The target was an SsgA family sporulation/cell division regulator from Streptomycetaceae.

Target sequence: MRQSTLALRITYRVSFSFSLRLNCELSYRTDDPLAVTLLIGRTGLRPVRWVFGRDLLAEGMAARCGDGEVVIWPSRADGDGPAHFCLRIGDARTALFEIPAAPVAAWLDGTYAMVPRGTELEGADWNRLLQLAE

Starting minibinder: MKLSEIKKPVKEKVKLDGKEYEVEIEKEGNYYVVELEDEEGNYFKAKLTVQKGKIYLAGNADDFRNPKGEPVEISFTDIYKIVLKALEQAS

Backbone model:
């Protein structure tokens, strides 16, 4: 089993004019190759832990992806592309985070080098899973 | 059975790697709620969405608890395999 983590600072958007800077950690383990874990920490408080699809994160950084509990979309930024992406967590009462895109993209590339896309499951199981969505 | 064919909650008992799970899958709006309980009483809840012909899972790890309310873990690979088995049995 191999593991990869990325520690970064993110922005919790409380309102248009008010935000908080938080530490967070993304982690990936090859023994759960379809998932990434996001641990969001605050000083003196219990961290919040969410698990969601690796591909949901990768695709959401390029175009809005997800529904229900986790939604990810690129934010528009100055210059030659998005500097950040947005993560919305929760269903009825949601929390919005702004996350730097470049370090996450590089980290994700590392995870796809460890376990390439489409190889996370045995071939027969992968095909059956895809057919469930049809 | 396919996900789009779910009209009433799917309730099945499935076995994966020698361990039994009680499984419930229910459509709620744009997504499906998957609830699992293993034979030790460990409880797991995740939401499954279908978007652009792909399936995505997400879950709050605080919903993964043993009977004492302590955190437990399950892999997304196992959740997918359990869902597959449950839908095959229901068809």
């Amino acid at each position: 089993m191999r593991q990869s983590t990325l520690a970064l600072r993110i922005t919790y958007r409380v309102s248009f004019s008010f935000s908080l800077r938080l530490n967070c950690e993304l982690s990936y383990r090859t023994d759960d190759p379809l998932a990434v874990t996001l641990l969001i920490g605050r000083t003196g408080l219990r961290p919040v832990r969410w698990v969601f699809g690796r591909d949901l994160l990768a695709e959401g950084m390029a175009a809005r992806c997800g529904d229900g509990e986790v939604v990810i979309w690129p934010s528009r930024a100055d210059g030659d592309g998005p500097a950040h992406f947005c993560l919305r967590i929760g269903d009825a009462r949601t929390a919005l985070f702004e996350i730097p895109a470049a370090p996450v993209a590089a980290w994700l590339d590392g995870t796809y080098a460890m376990v390439p896309r489409g190889t996370e499951l045995e071939g027969a199981d992968w095909n059956r899973l895809l057919q469930l969505a049809e | 059975m396919k996900l789009s064919e779910i009209k009433k909650p799917v309730k099945e008992k499935v076995k994966l790697d020698g361990k039994e799970y009680e499984v419930e899958i229910e459509k709620e709006g744009n997504y499906y709620v998957v609830e699992l309980e293993d034979e030790e009483g460990n409880y797991f809840k995740a939401k499954l969405t279908v978007q652009k012909g792909k399936i995505y899972l997400a879950g709050n790890a605080d919903d993964f608890r043993n009977p004492k309310g302590e955190p437990v873990e399950i892999s997304f690979t196992d959740i997918y395999k359990i869902v597959l088995k449950a839908l095959e049995q229901a068809s």

All structures and binding effects here are model predictions, and experiments might show something different.

The first step was p.Tyr56Phe, and its predicted binding was about equal to that of the starting design, which remained the template. Tyr56, on the binder's fifth strand, rested against the target's Asp55, Leu56 and Cys65. Phenylalanine, the same ring without the hydroxyl, kept those contacts, suggesting that the ring did the packing.

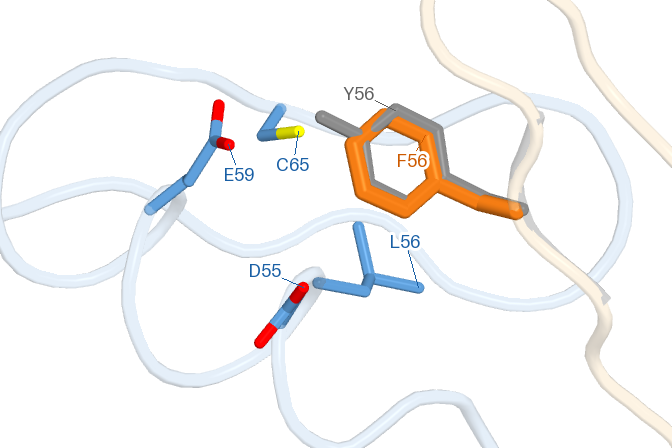
The p.Tyr56Phe change beside Asp55, Leu56, Glu59 and Cys65, with the old side chain in gray, the new one in orange and target residues in blue. Only one of the repeated predictions is pictured each time, with dashes for its possible hydrogen bonds; only those that persist from model to model count as bonds in the text.

Once p.Val83Ile was introduced, the modelled interaction strengthened, and this design became the template. Position 83, in the binder's helix, only grazed the target's Leu132 before and after, so the contacts did not explain the gain. Isoleucine's extra carbon may have filled space within the binder and steadied the helix.

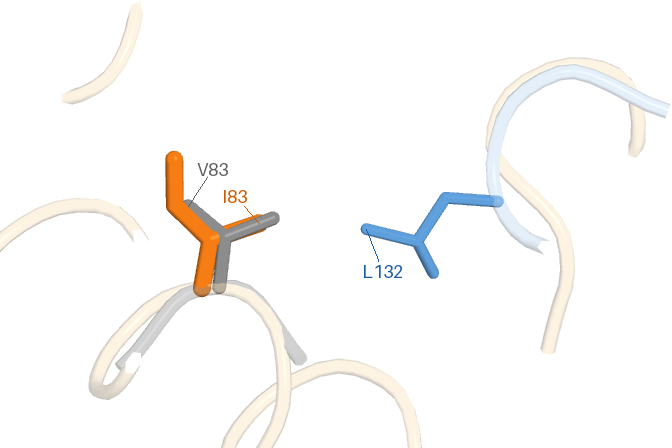
The p.Val83Ile change near the target's Leu132.

The predicted affinity of the p.Lys54Arg variant came out even with the template's, and the change was not kept. Lys54, on the fifth strand, had formed a salt bridge with the target's Glu59. Arginine kept the positive charge but lost that pairing and lay near the target's similarly charged Arg117. Both shifts would normally be unwelcome, so this site seemed forgiving.

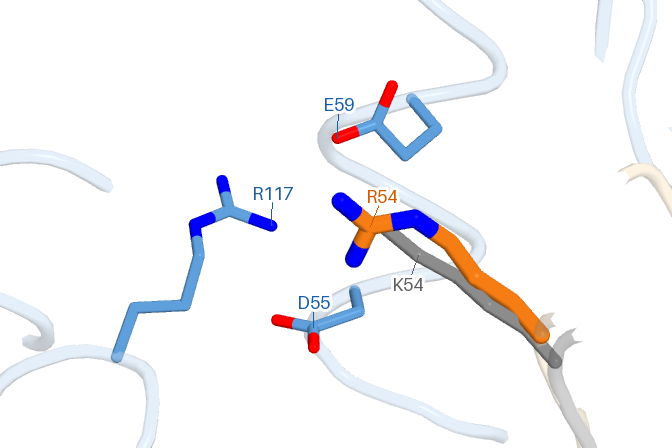
The p.Lys54Arg change with the target's Asp55, Glu59 and Arg117.

Tried again with Ile83 in place, p.Tyr56Phe was expected to leave binding as it was, and the template stood. Here the tyrosine also made a hydrogen bond to the target's Glu59. Phenylalanine could only lean against that residue, though it still met Asp55, Leu56 and Cys65. The binder's Lys2 also lost a hydrogen bond to the backbone of the target's Gln131, without evident cost.

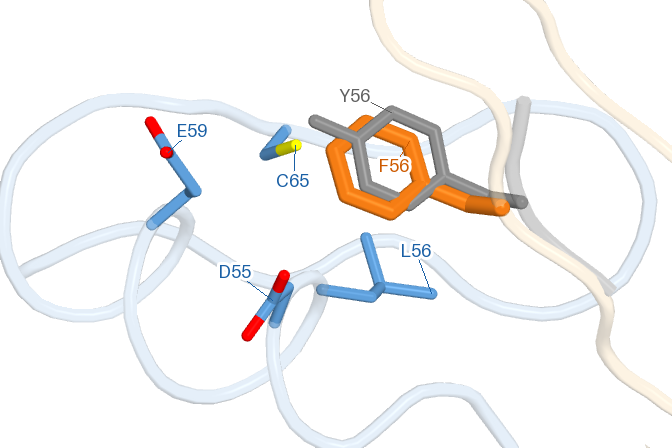
The p.Tyr56Phe change among the target's Asp55, Leu56, Glu59 and Cys65.

As a result of p.Lys47Thr, predicted affinity rose, and the change joined Ile83 in the template. Lys47, on the fourth strand, had formed salt bridges with the target's Glu69 and Asp91. Threonine gave up both but still touched Glu69. Elsewhere, the binder's Tyr31, Asp62 and Phe76 gained packing with the target's Asp67, Arg49 and Leu34, respectively, while Lys2 lost its hydrogen bond to Gln131. Exposed salt bridges often contribute little because water competes for the charges, and a short, branched residue well suited to strands may have let the binder settle more snugly.

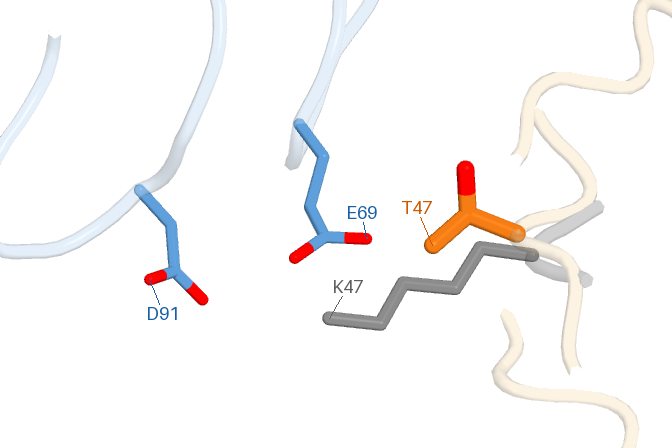
The p.Lys47Thr change with the target's Glu69 and Asp91.

Checked computationally, p.Leu84Phe looked like a wash and was set aside. Leu84, in the binder's helix, lay against Arg128, Leu129 and Leu132 of a target helix. The larger ring kept those neighbors and also reached Asp125. Leucine probably covered the useful hydrophobic surface already, leaving little to gain from touching an acidic residue.

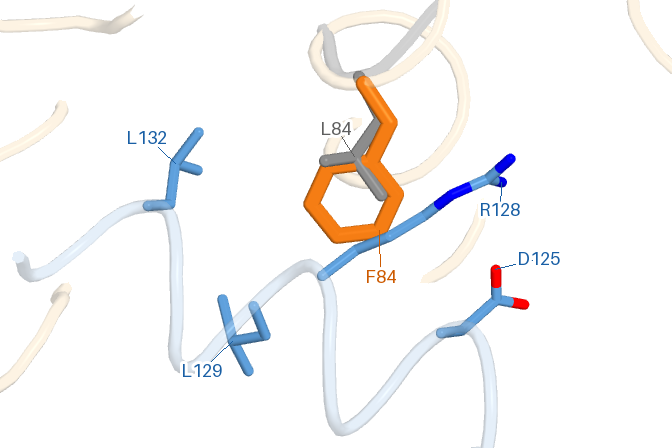
The p.Leu84Phe change against the target's Asp125, Arg128, Leu129 and Leu132.

With p.Ala58Leu, predicted binding was far worse than the template's, and alanine stayed. Ala58, in the middle of the fifth strand, nestled against the target's Phe52 and Val70. Leucine kept both and reached Glu69, and the binder's Thr77 gained a backbone hydrogen bond to the target's Asp32. However, the binder's Thr47 lost touch with Glu69, and its Asp62 lost both packing and a hydrogen bond with the target's Arg49. The site was probably too tight for leucine, whose bulk would have disturbed the fit of the neighboring strands.

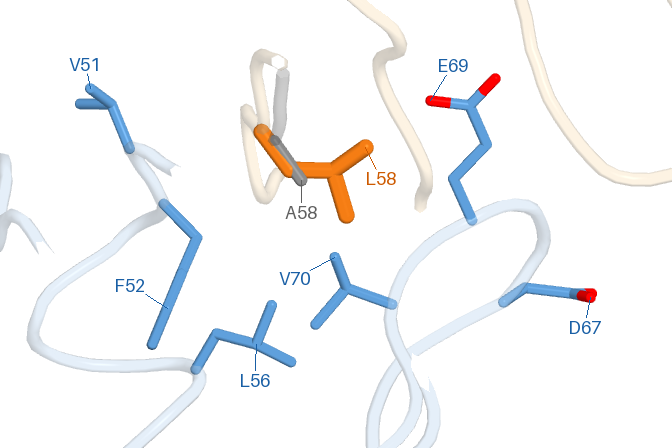
The p.Ala58Leu change among the target's Val51, Phe52, Leu56, Asp67, Glu69 and Val70.

After p.Ile55Met was introduced, the modelled interaction persisted essentially unaltered, so the template kept isoleucine. This fifth-strand residue had touched Leu132 and Ala133 on the target helix. Methionine held on to Ala133 and traded Leu132 for Leu129, apparently exchanging one hydrophobic contact for another of similar worth.

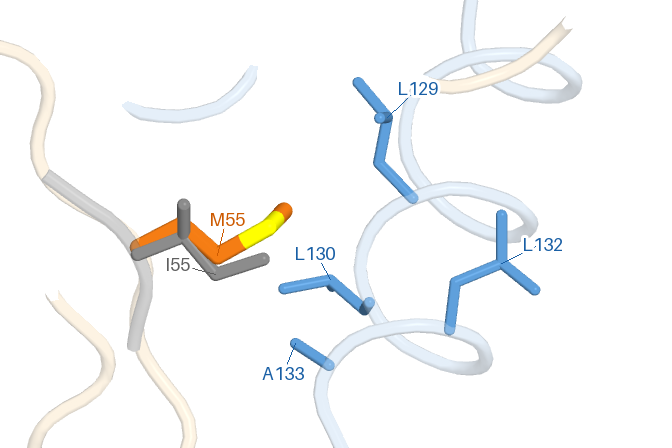
The p.Ile55Met change beside the target's Leu129, Leu130, Leu132 and Ala133.

The computed affinity of p.Tyr56Phe, now on the template carrying Thr47, came out even, and tyrosine was retained. The hydrogen bond to the target's Glu59 again gave way to simple contact, while the ring stayed against Asp55, Leu56 and Cys65. The hydroxyl seemed dispensable in this background too.

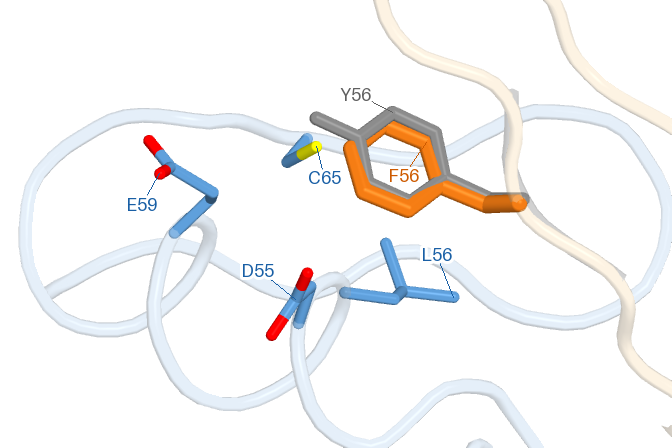
The p.Tyr56Phe change next to the target's Asp55, Leu56, Glu59 and Cys65.

The change p.Gln51Glu was expected to make no real difference to binding and was not adopted. Gln51, on the fourth strand, touched the target's Gly66 and made a hydrogen bond to its backbone. Glutamate, similar in shape but negatively charged, did the same and also met Cys65, while the binder's Leu84 lost contact with the target's Leu129. A polar group reaching this loop seemed to serve with or without a charge.

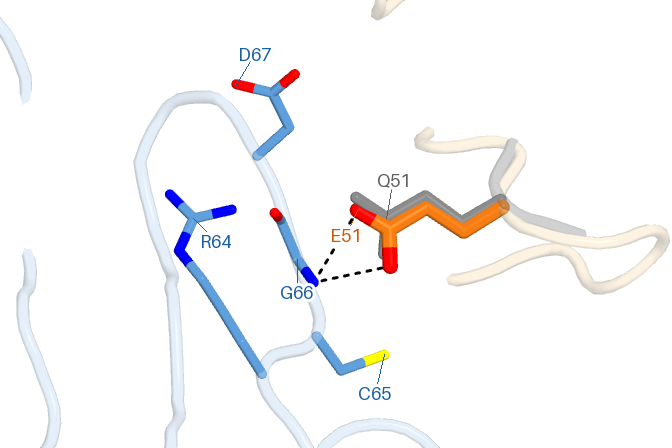
The p.Gln51Glu change along the target's Arg64, Cys65, Gly66 and Asp67.

With p.Lys54Asn, predicted affinity was neither gained nor lost, and the template was unchanged. The shorter, neutral asparagine gave up lysine's salt bridge with the target's Glu59 and found no lasting partner. Together with the arginine result, this suggested that the bridge contributed little.

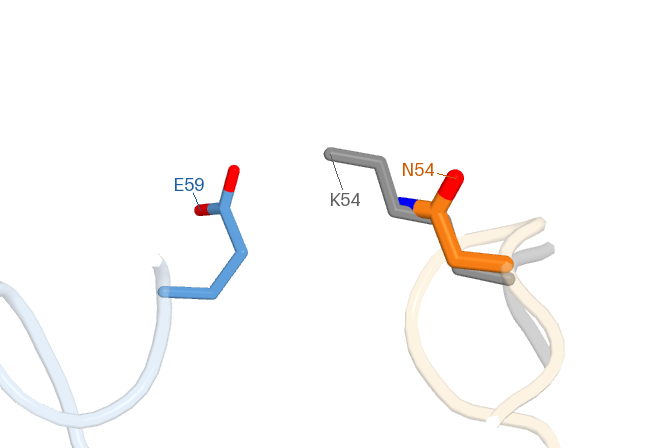
The p.Lys54Asn change near the target's Glu59.

In the model, p.Tyr56His looked like neither an upgrade nor a downgrade, and it was not carried forward. Histidine lost the hydrogen bond to the target's Glu59 but still lay against Asp55, Leu56 and Cys65. Even a smaller, more polar ring apparently covered this patch well enough.

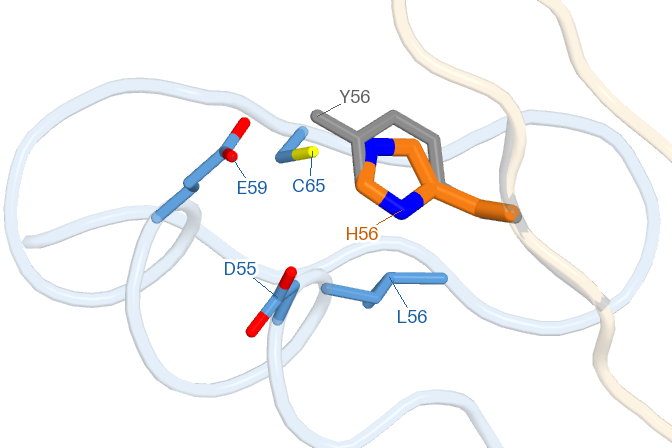
The p.Tyr56His change with the target's Asp55, Leu56, Glu59 and Cys65.

Predicted binding for p.Glu73Lys was about the same as for the template, which kept glutamate. This binder loop residue had formed a salt bridge with the target's Arg29 in the starting design, but had no persistent target contact in the current template. Lysine made none either, which probably explains why reversing the charge mattered so little.

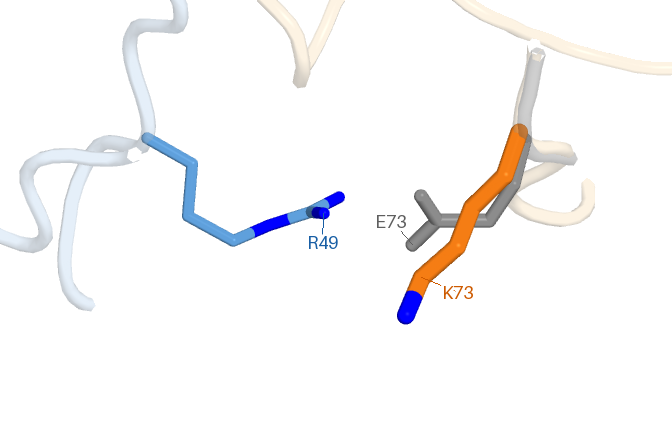
The p.Glu73Lys change with the target's Arg49.

Once p.Leu57Met was in place, the computed interaction held steady, and the change was dropped. Position 57, on the fifth strand, bound the target's Gly53 through a hydrogen bond between backbones, which methionine could make just as well. The binder's Phe76 and Leu84 lost contact with the target's Leu34 and Leu129, respectively, without a clear penalty.

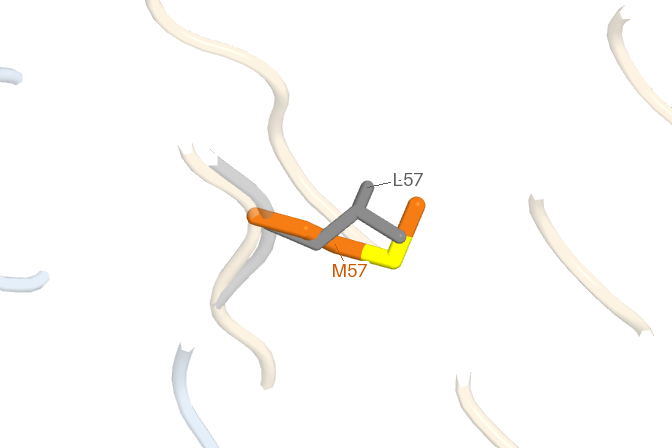
The p.Leu57Met change, with no target residue close enough to be drawn.

The predicted affinity of the p.Ile74Met variant came out behind the template's, so isoleucine stayed. Both residues, in the loop leading into the binder's helix, only brushed the target's Asp32. Nearby, the binder's Thr77 gained a backbone hydrogen bond to Asp32, and its Phe76 lost contact with the target's Leu34. That contact had also vanished harmlessly with p.Leu57Met, so it was a poor explanation on its own. Branched isoleucine may have braced the loop better than flexible methionine.

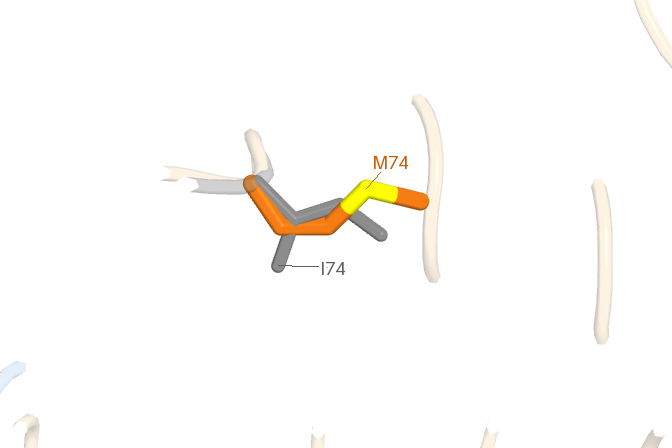
The p.Ile74Met change, with no target residue near enough to be shown.

The change p.Tyr80Leu was expected to leave binding much as it was, and the template kept tyrosine. From the binder's helix, Tyr80 had spanned the target's Leu34 and Leu129. Leucine reached only Leu129, and the binder's Phe76 also lost touch with Leu34. A smaller hydrophobic side chain seemed sufficient here.

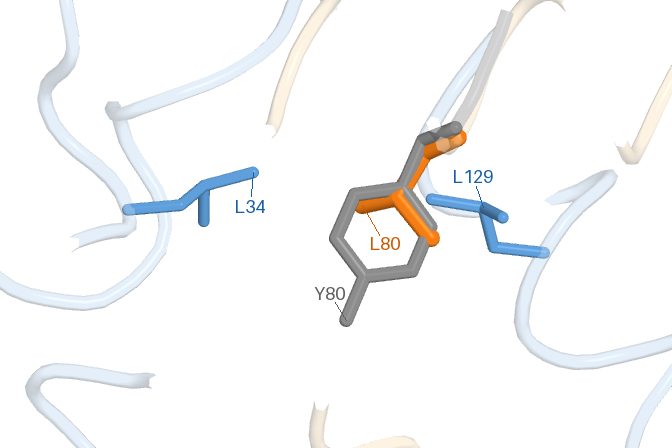
The p.Tyr80Leu change with the target's Leu34 and Leu129.

The best design overall carried p.Lys47Thr + p.Val83Ile. It was predicted to bind far better than the starting design, and its interface was modelled with confidence.

Final sequence: MKLSEIKKPVKEKVKLDGKEYEVEIEKEGNYYVVELEDEEGNYFKATLTVQKGKIYLAGNADDFRNPKGEPVEISFTDIYKIILKALEQAS

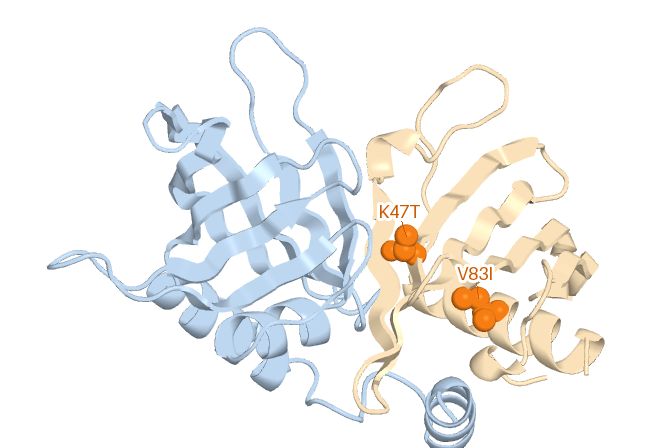
The final complex, with the target in pale blue, the binder in pale orange and the side chains that differ from the start as orange spheres.

For this target, the predictions favored a binder strand laid closely along the target's own, with backbone hydrogen bonds from the binder's Leu57, Gly59 and Ala61 to the target's Gly53, Val51 and Arg49. They favored small alanine at binder position 58, facing the target's Phe52 and Val70, and short threonine over lysine at 47, beside the target's Glu69. Each ring tried at binder position 56 served, as did either glutamine or glutamate at 51.

Hydrophobic side chains at binder positions 55, 80 and 84 covered the target helix around Leu129 and Leu132, with some freedom in size and shape. The binder's Phe76 lay against the target's Leu34, Ala35, Val51 and Phe52, although it was never varied. Isoleucine was preferred at binder positions 74 and 83, despite scant direct contact.

The predictions argued against bulk at binder position 58 and methionine at 74, and gave little reason to protect the salt bridges at 47 and 54. Close fit appeared to matter more than pairing surface charges.